Edits to a minibinder against a GYD domain superfamily protein

The target is a protein of the GYD domain superfamily.

Target sequence: MGTYVILSTLTDEGRKTIKEKPSRILEVNKELEKMGVKVKEQYALLGPYDFVSIVDAKDNETIMKMSVELGSRGSVQLLTLAGLPVADFVKKIK

Starting binder sequence: HNESAAEREARARRFIREMRRIKRRFQRSRDLREKRRLARQALRLFEEMGDPDNRTFTTFLQFLNVAAREPELARLAREWLERLSQ

The two are predicted to dock like this:
Amino acid sequence: MGTYVILSTLTDEGRKTIKEKPSRILEVNKELEKMGVKVKEQYALLGPYDFVSIVDAKDNETIMKMSVELGSRGSVQLLTLAGLPVADFVKKIK
Amino acid sequence: HNESAAEREARARRFIREMRRIKRRFQRSRDLREKRRLARQALRLFEEMGDPDNRTFTTFLQFLNVAAREPELARLAREWLERLSQ
Repeated sequence: MGTYVILSTLTDEGRKTIKEKPSRILEVNKELEKMGVKVKEQYALLGPYDFVSIVDAKDNETIMKMSVELGSRGSVQLLTLAGLPVADFVKKIK
Repeated sequence: HNESAAEREARARRFIREMRRIKRRFQRSRDLREKRRLARQALRLFEEMGDPDNRTFTTFLQFLNVAAREPELARLAREWLERLSQ
């Protein structure tokens, strides 16, 4: 089980979709949960990214499947960062 | 048996450098055959890396997301993921 931070930028197509149906954001979250990607926290942002999402997933393979699926839809570009708790990071660099 | 910390760091840096080079060439290319070749190269590089850390995995994910916007390469990536599951 791993934690990932996802910074999302809407494409032009994605902006049109969200303008017409803002609830689509929440629908996508439910679709991700069915794929094994649980959205723990999510914020709409002002700036160079449109959303930040904190998610849990079973393994790297699950996140790769998510990346392919969302990439293929053409609505968002993702910058996904694999993470670990700071305490665990400190242990790894000793 | 064990790879030293310095050797692991050098291997990770080489991987990140090569993946970024592949991604740049992929994004500049207008030739689907070249794009397909680059995508296969990226997938092989990731497989050869083994045991990725957070930096190398993040770098690979950036490529995968971009490549999947091409329908034929999304299919290639899905097929690759299915093979990993076997």

Nothing here is measured: all structures and effects on binding are computed predictions.

Round 1 makes F46I and F57A in the binder. Phe46, in helix 2, touches target Met64, while Phe57, in helix 3, contacts target Tyr4, Asn60, Ile63 and Met64. If these edits were made, binding would probably be severely compromised. No reliable pose emerges, perhaps because two rings leave target Met64 at once.

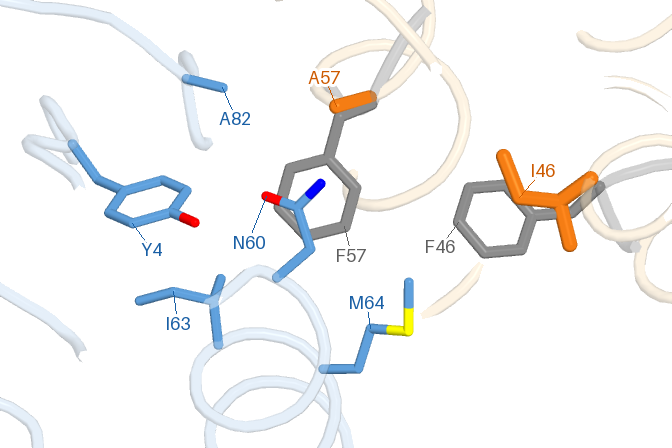
F46I and F57A near target Tyr4, Asn60, Ile63 and Met64, with old side chains gray, new ones orange and target residues blue. Only one of the repeated predictions is pictured each time, with dashes for its possible hydrogen bonds; some don't hold up in repeat predictions, and the text doesn't count them.

Round 2 makes A68P and R69H in binder helix 3, where both residues touch target Gly71 and Ala68 also meets target Val68. The variant's predicted interaction loses strength against the parent sequence. Pro68 adds target Ser72, and His69 hydrogen-bonds to the target Val76 backbone, but binder Asn65 loses its bond to the target Ser67 backbone. Proline, lacking a backbone amide hydrogen, may distort the helix.

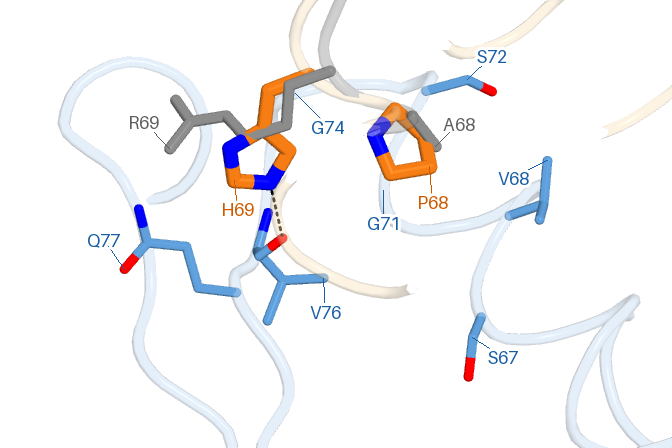
A68P and R69H near target Val68, Gly71, Ser72 and Val76.

Round 3 makes L64V and R69L. Binder Leu64, in helix 3, rests against target Met64 and Val68, and binder Arg69 against target Gly71. It would seem that the pair leaves predicted affinity far lower. The complex cannot be modelled with confidence; valine is shorter and less suited to helices, and may fit poorly here.

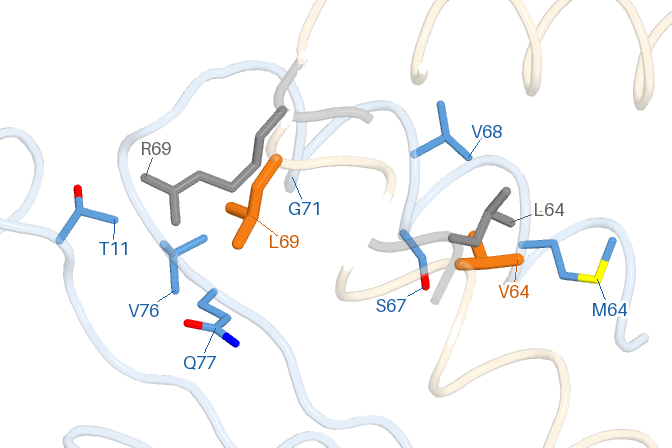
L64V and R69L near target Met64, Val68 and Gly71.

Round 4 makes F60I and L81Y. Binder Phe60 (helix 3) and Leu81 (helix 4) both contact target Met64, and the leucine also touches target Lys65. With these edits, binding would probably be greatly weakened. No dependable pose is found, possibly because packing around the methionine changes from two sides.

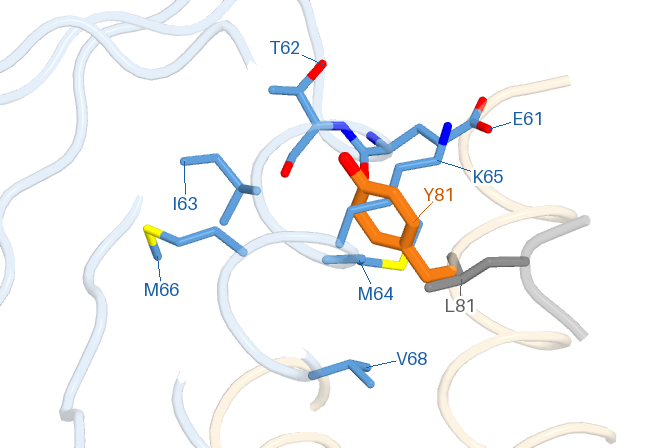
L81Y, overlaid on the parent pose, near target Met64 and Lys65.

Round 5 makes L64Y and W80M. Binder Leu64 spans target Met64 and Val68, and binder Trp80, in helix 4, lies against the same methionine. The modelled interaction loses much of its strength, and the binder's placement becomes uncertain. Tyrosine may crowd the site, while methionine offers less surface than tryptophan.

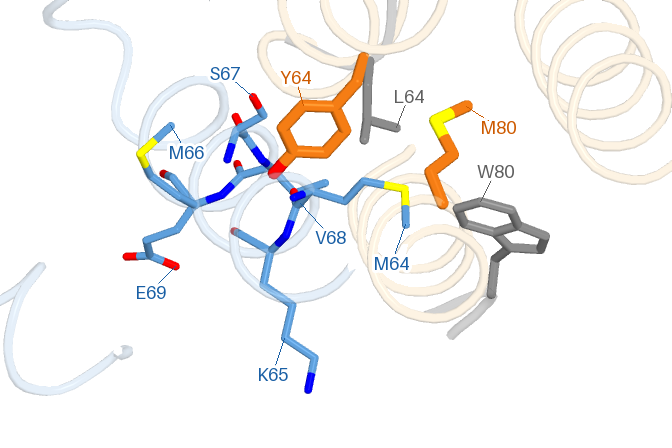
L64Y and W80M, overlaid on the parent pose, near target Met64 and Val68.

Round 6 makes L64R and R78S. Binder Leu64 covers target Met64 and Val68; binder Arg78, in helix 4, forms a salt bridge with target Glu69 and a hydrogen bond with target Ser72. Predicted affinity appears far lower, with no credible pose. Placing a charge on a nonpolar patch and removing a paired one could both contribute.

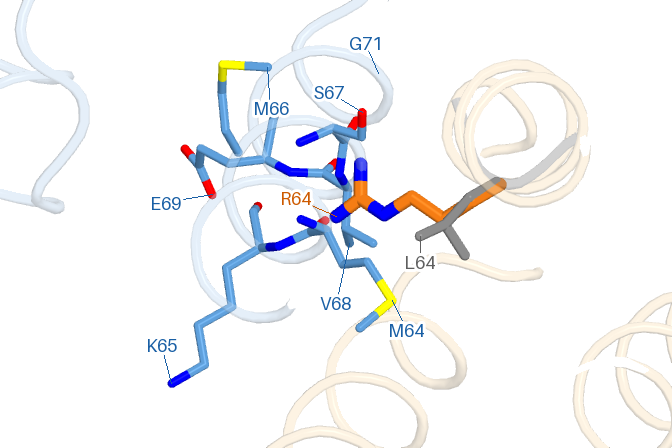
L64R, overlaid on the parent pose, near target Met64 and Val68.

Round 7 makes P52E and L84A. Binder Pro52, in a loop, only grazes target Asn60, as binder Leu84, in helix 4, does target Met64. If these edits were made, binding would probably be about unchanged. Neither new residue holds a lasting contact, suggesting that both positions are peripheral. The parent sequence is retained.

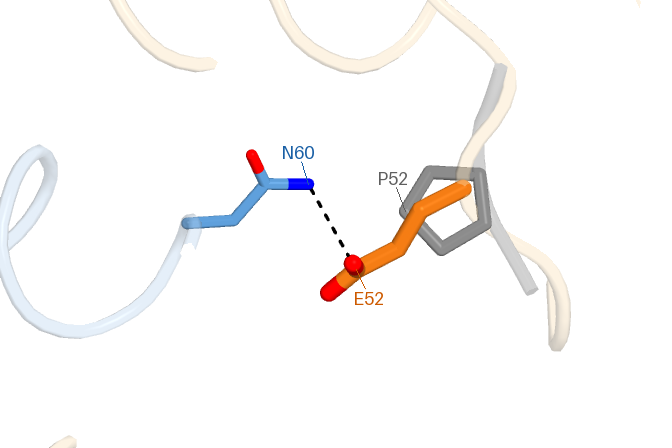
P52E near target Asn60.

Round 8 makes L61E and L81S. Binder Leu61, in helix 3, sits against target Ile63, Met64 and Thr80, and binder Leu81 against target Met64 and Lys65. The predicted interaction is much weaker than that of the parent sequence. No trustworthy pose results, and burying a carboxylate among largely nonpolar side chains is a plausible cost.

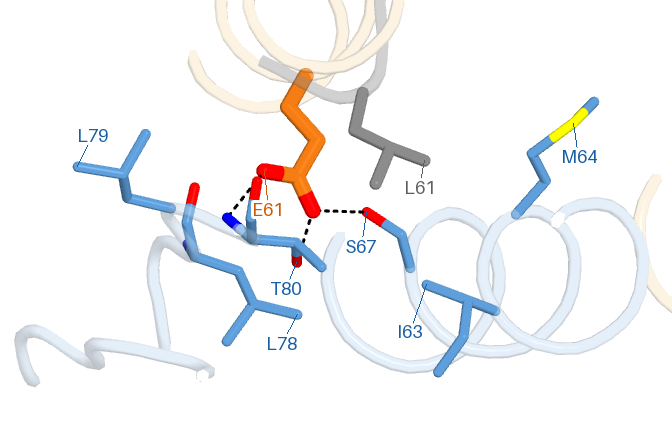
L61E near target Ile63, Met64 and Thr80.

Round 9 makes T56A and Q62N in binder helix 3. Thr56 has no stable target contact, and Gln62 touches target Leu79. It would seem that the pair leaves predicted affinity higher. Asn62 keeps that contact and adds a hydrogen bond to the target Thr80 backbone, while binder Thr58 gains packing on that threonine but loses its bond to the target Ala82 backbone. The shorter amide may suit the strand edge, and Ala56, still without contacts, may stabilize the helix. Both edits enter the parent sequence.

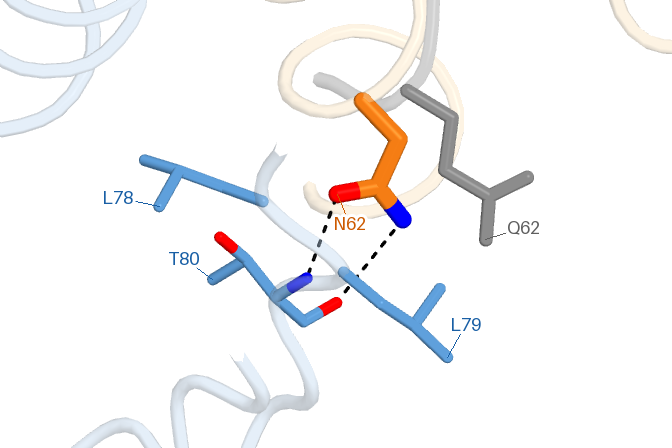
Q62N near target Leu79 and Thr80.

Round 10 makes F46L and F57Y. Both binder phenylalanines meet target Met64, and Phe57 also reaches target Tyr4, Asn60 and Ile63. These edits would probably compromise binding severely. Leu46 scarcely reaches the methionine, and Tyr57 hydrogen-bonds to the target Asn60 backbone and touches target Ala82 but gives up target Tyr4 and Ile63. The new bond apparently cannot repay the lost packing.

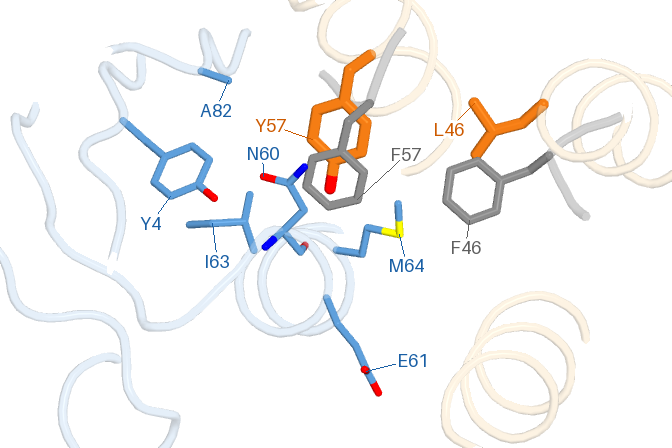
F46L and F57Y near target Tyr4, Asn60, Ile63 and Met64.

Round 11 makes L64K and L81E. Both binder leucines flank target Met64, with Leu64 also on target Val68 and Leu81 on target Lys65. The modelled interaction loses a great deal of strength, leaving no reliable pose. Glutamate could in principle pair with the target lysine, but two charges beside the methionine are probably costly.

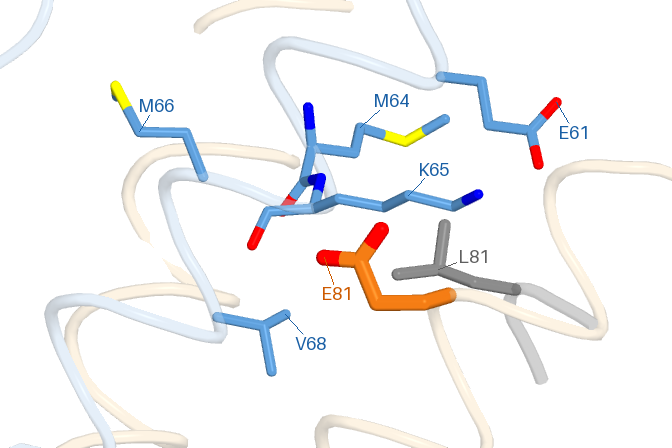
L81E, overlaid on the parent pose, near target Met64 and Lys65.

Round 12 makes F46Y and L61K. Binder Phe46 touches target Met64, and binder Leu61 contacts target Ile63, Met64 and Thr80. Predicted affinity appears far lower, and the binder finds no settled position. Position 61 may suit positive charge no better than negative, though the added hydroxyl could also matter.

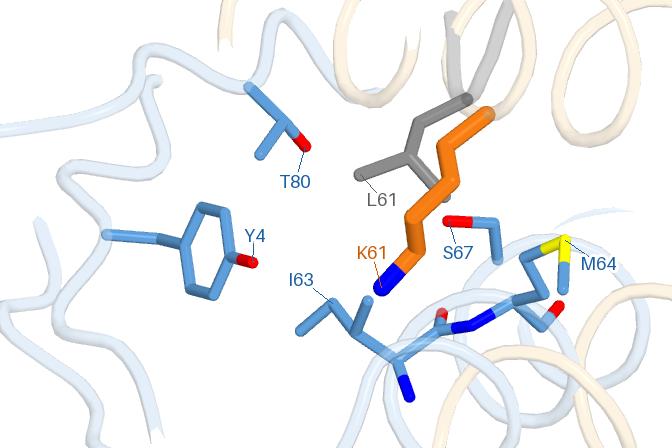
L61K, overlaid on the parent pose, near target Ile63, Met64 and Thr80.

Round 13 makes N54K and R69N in binder helix 3, where Asn54 touches target Ala82 and Arg69 touches target Gly71. If these edits were made, binding would probably be compromised. Lys54 hydrogen-bonds to the target backbone at Thr3, and Asn69 at Gly71 and Val76. However, binder Phe46 and Phe60 leave target Met64, suggesting a shift that trades central packing for outlying bonds.

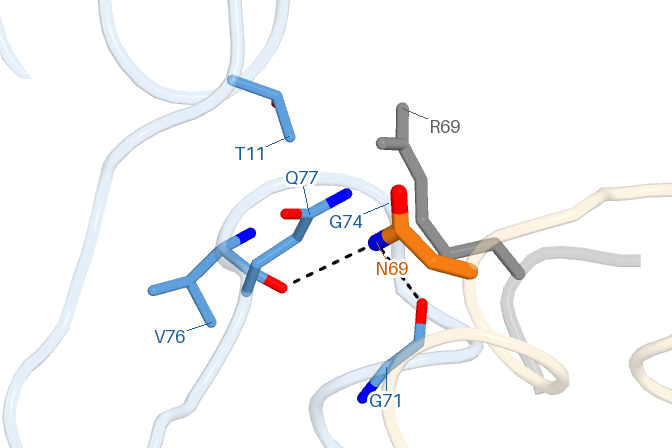
R69N near target Gly71 and Val76.

Round 14 makes L81R and S85N in binder helix 4. Leu81 contacts target Met64 and Lys65, whereas Ser85 only brushes target Glu61 in the current parent sequence. The predicted interaction is much weaker, with no convincing pose. Arginine may be repelled by the target lysine.

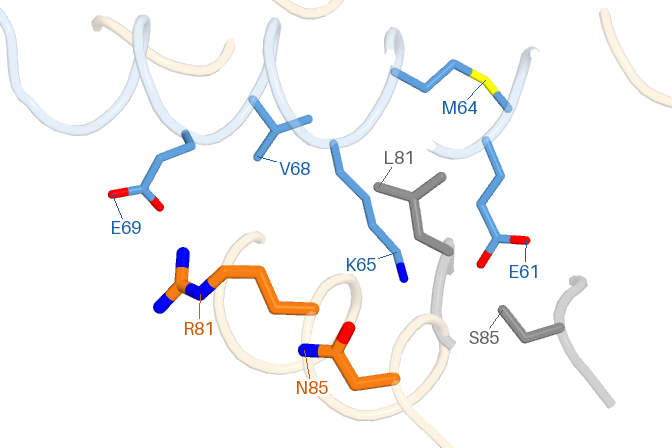
L81R and S85N, overlaid on the parent pose, near target Glu61, Met64 and Lys65.

Round 15 makes F57A and L81F. Binder Phe57 covers target Tyr4, Asn60, Ile63 and Met64, and binder Leu81 meets target Met64 and Lys65. It would seem that the pair leaves predicted affinity lower. Phe81 keeps the leucine's partners, but Ala57 reaches only target Asn60, and binder Trp80 leaves the methionine. The missing ring at 57 is a likely cost. The drop is smaller than in round 1, hinting that F46I did harm there, although the parent sequences differ.

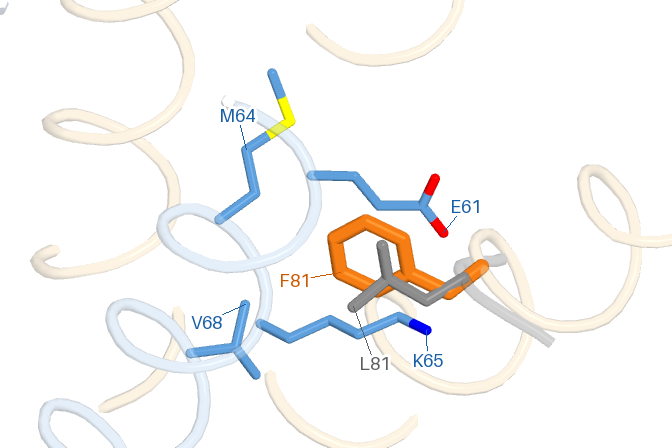
L81F near target Met64 and Lys65.

Round 16 makes F57W and L81S, again replacing the binder ring on target Tyr4, Asn60, Ile63 and Met64 and the binder leucine on target Met64 and Lys65. Binding would probably be largely untouched. Trp57 contacts target Asn60, Glu61 and Met64, and Ser81 keeps only the methionine. Binder Phe46 and Trp80 leave that residue, and binder Arg78 loses its salt bridge. The larger ring and new contacts elsewhere may compensate, so the binder's position 81 need not always be leucine. The parent sequence stays.

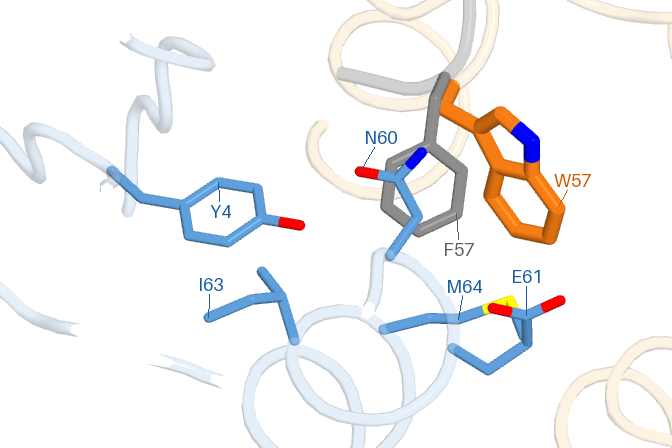
F57W near target Asn60, Glu61 and Met64.

Round 17 makes K23Q and N54L. Binder Lys23, in helix 1, has no persistent target contact, and binder Asn54 touches target Ala82. The variant's predicted interaction gains strength over the parent sequence. Gln23 remains off the interface, and Leu54 keeps the same partner. Leucine may match the alanine's methyl group better, but the contacts alone do not explain the gain. Both edits are carried forward.

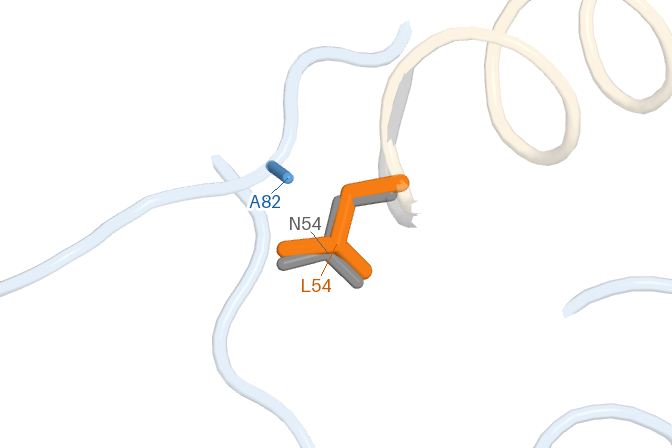
N54L near target Ala82.

Round 18 makes L61E and V66Y in binder helix 3. Leu61 contacts target Ile63, Met64 and Thr80, while Val66 just grazes target Gln77. Predicted affinity appears lower. Tyr66 still hardly touches the glutamine, and Glu61 hydrogen-bonds to target Ser67 and Thr80 but leaves target Met64. These bonds probably fail to offset the buried charge and lost packing.

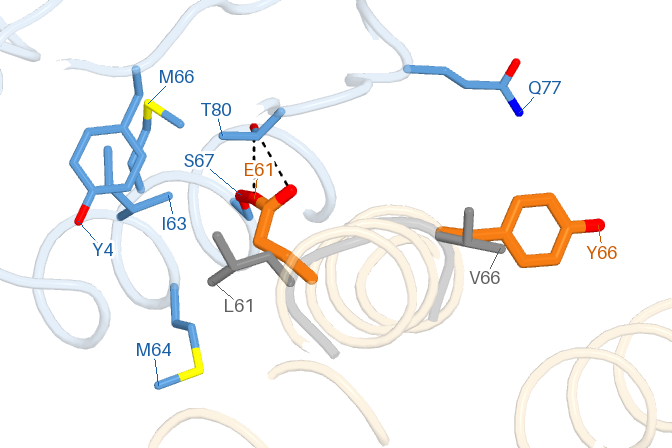
L61E and V66Y near target Ile63, Ser67, Gln77 and Thr80.

The best design carries K23Q, N54L, T56A and Q62N. It has a confidently modelled interface and is predicted to bind far better than the starting binder.

Final binder sequence: HNESAAEREARARRFIREMRRIQRRFQRSRDLREKRRLARQALRLFEEMGDPDLRAFTTFLNFLNVAAREPELARLAREWLERLSQ

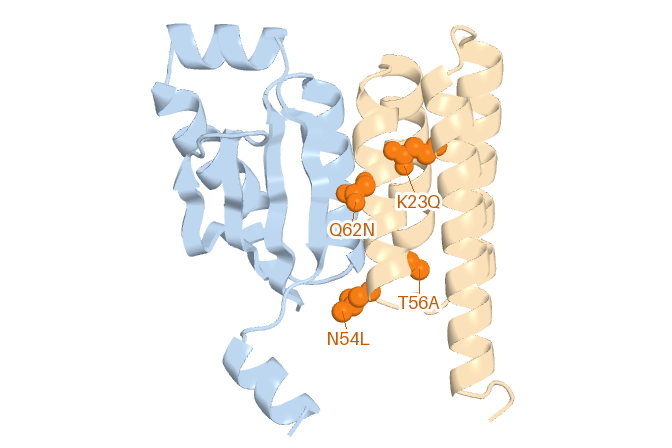
The final complex, with the target pale blue, the binder pale orange and side chains that differ from the start as orange spheres.

The predictions favor a nonpolar cluster around target Met64, built from binder Phe46, Phe57, Phe60, Leu61, Leu64, Trp80 and Leu81. The binder's position 57 appears to suit phenylalanine or perhaps tryptophan, and 61 and 64 suit leucine, while small binder Ala68 and Ala77 meet target Val68. Along the target strand from Leu78 to Ala82, the favored binder has Asn62 and Asn65 bonding to the backbone, with Thr58 and Leu54 packing alongside. Binder Arg78 pairs with target Glu69, though one variant loses this bridge at no net cost.

The predictions disfavor charge at binder positions 61, 64 and 81, replacing Phe46, proline at 68, and extra hydrogen bonds gained at the expense of packing on target Met64. Because all edits come in pairs, each single-position preference remains an inference.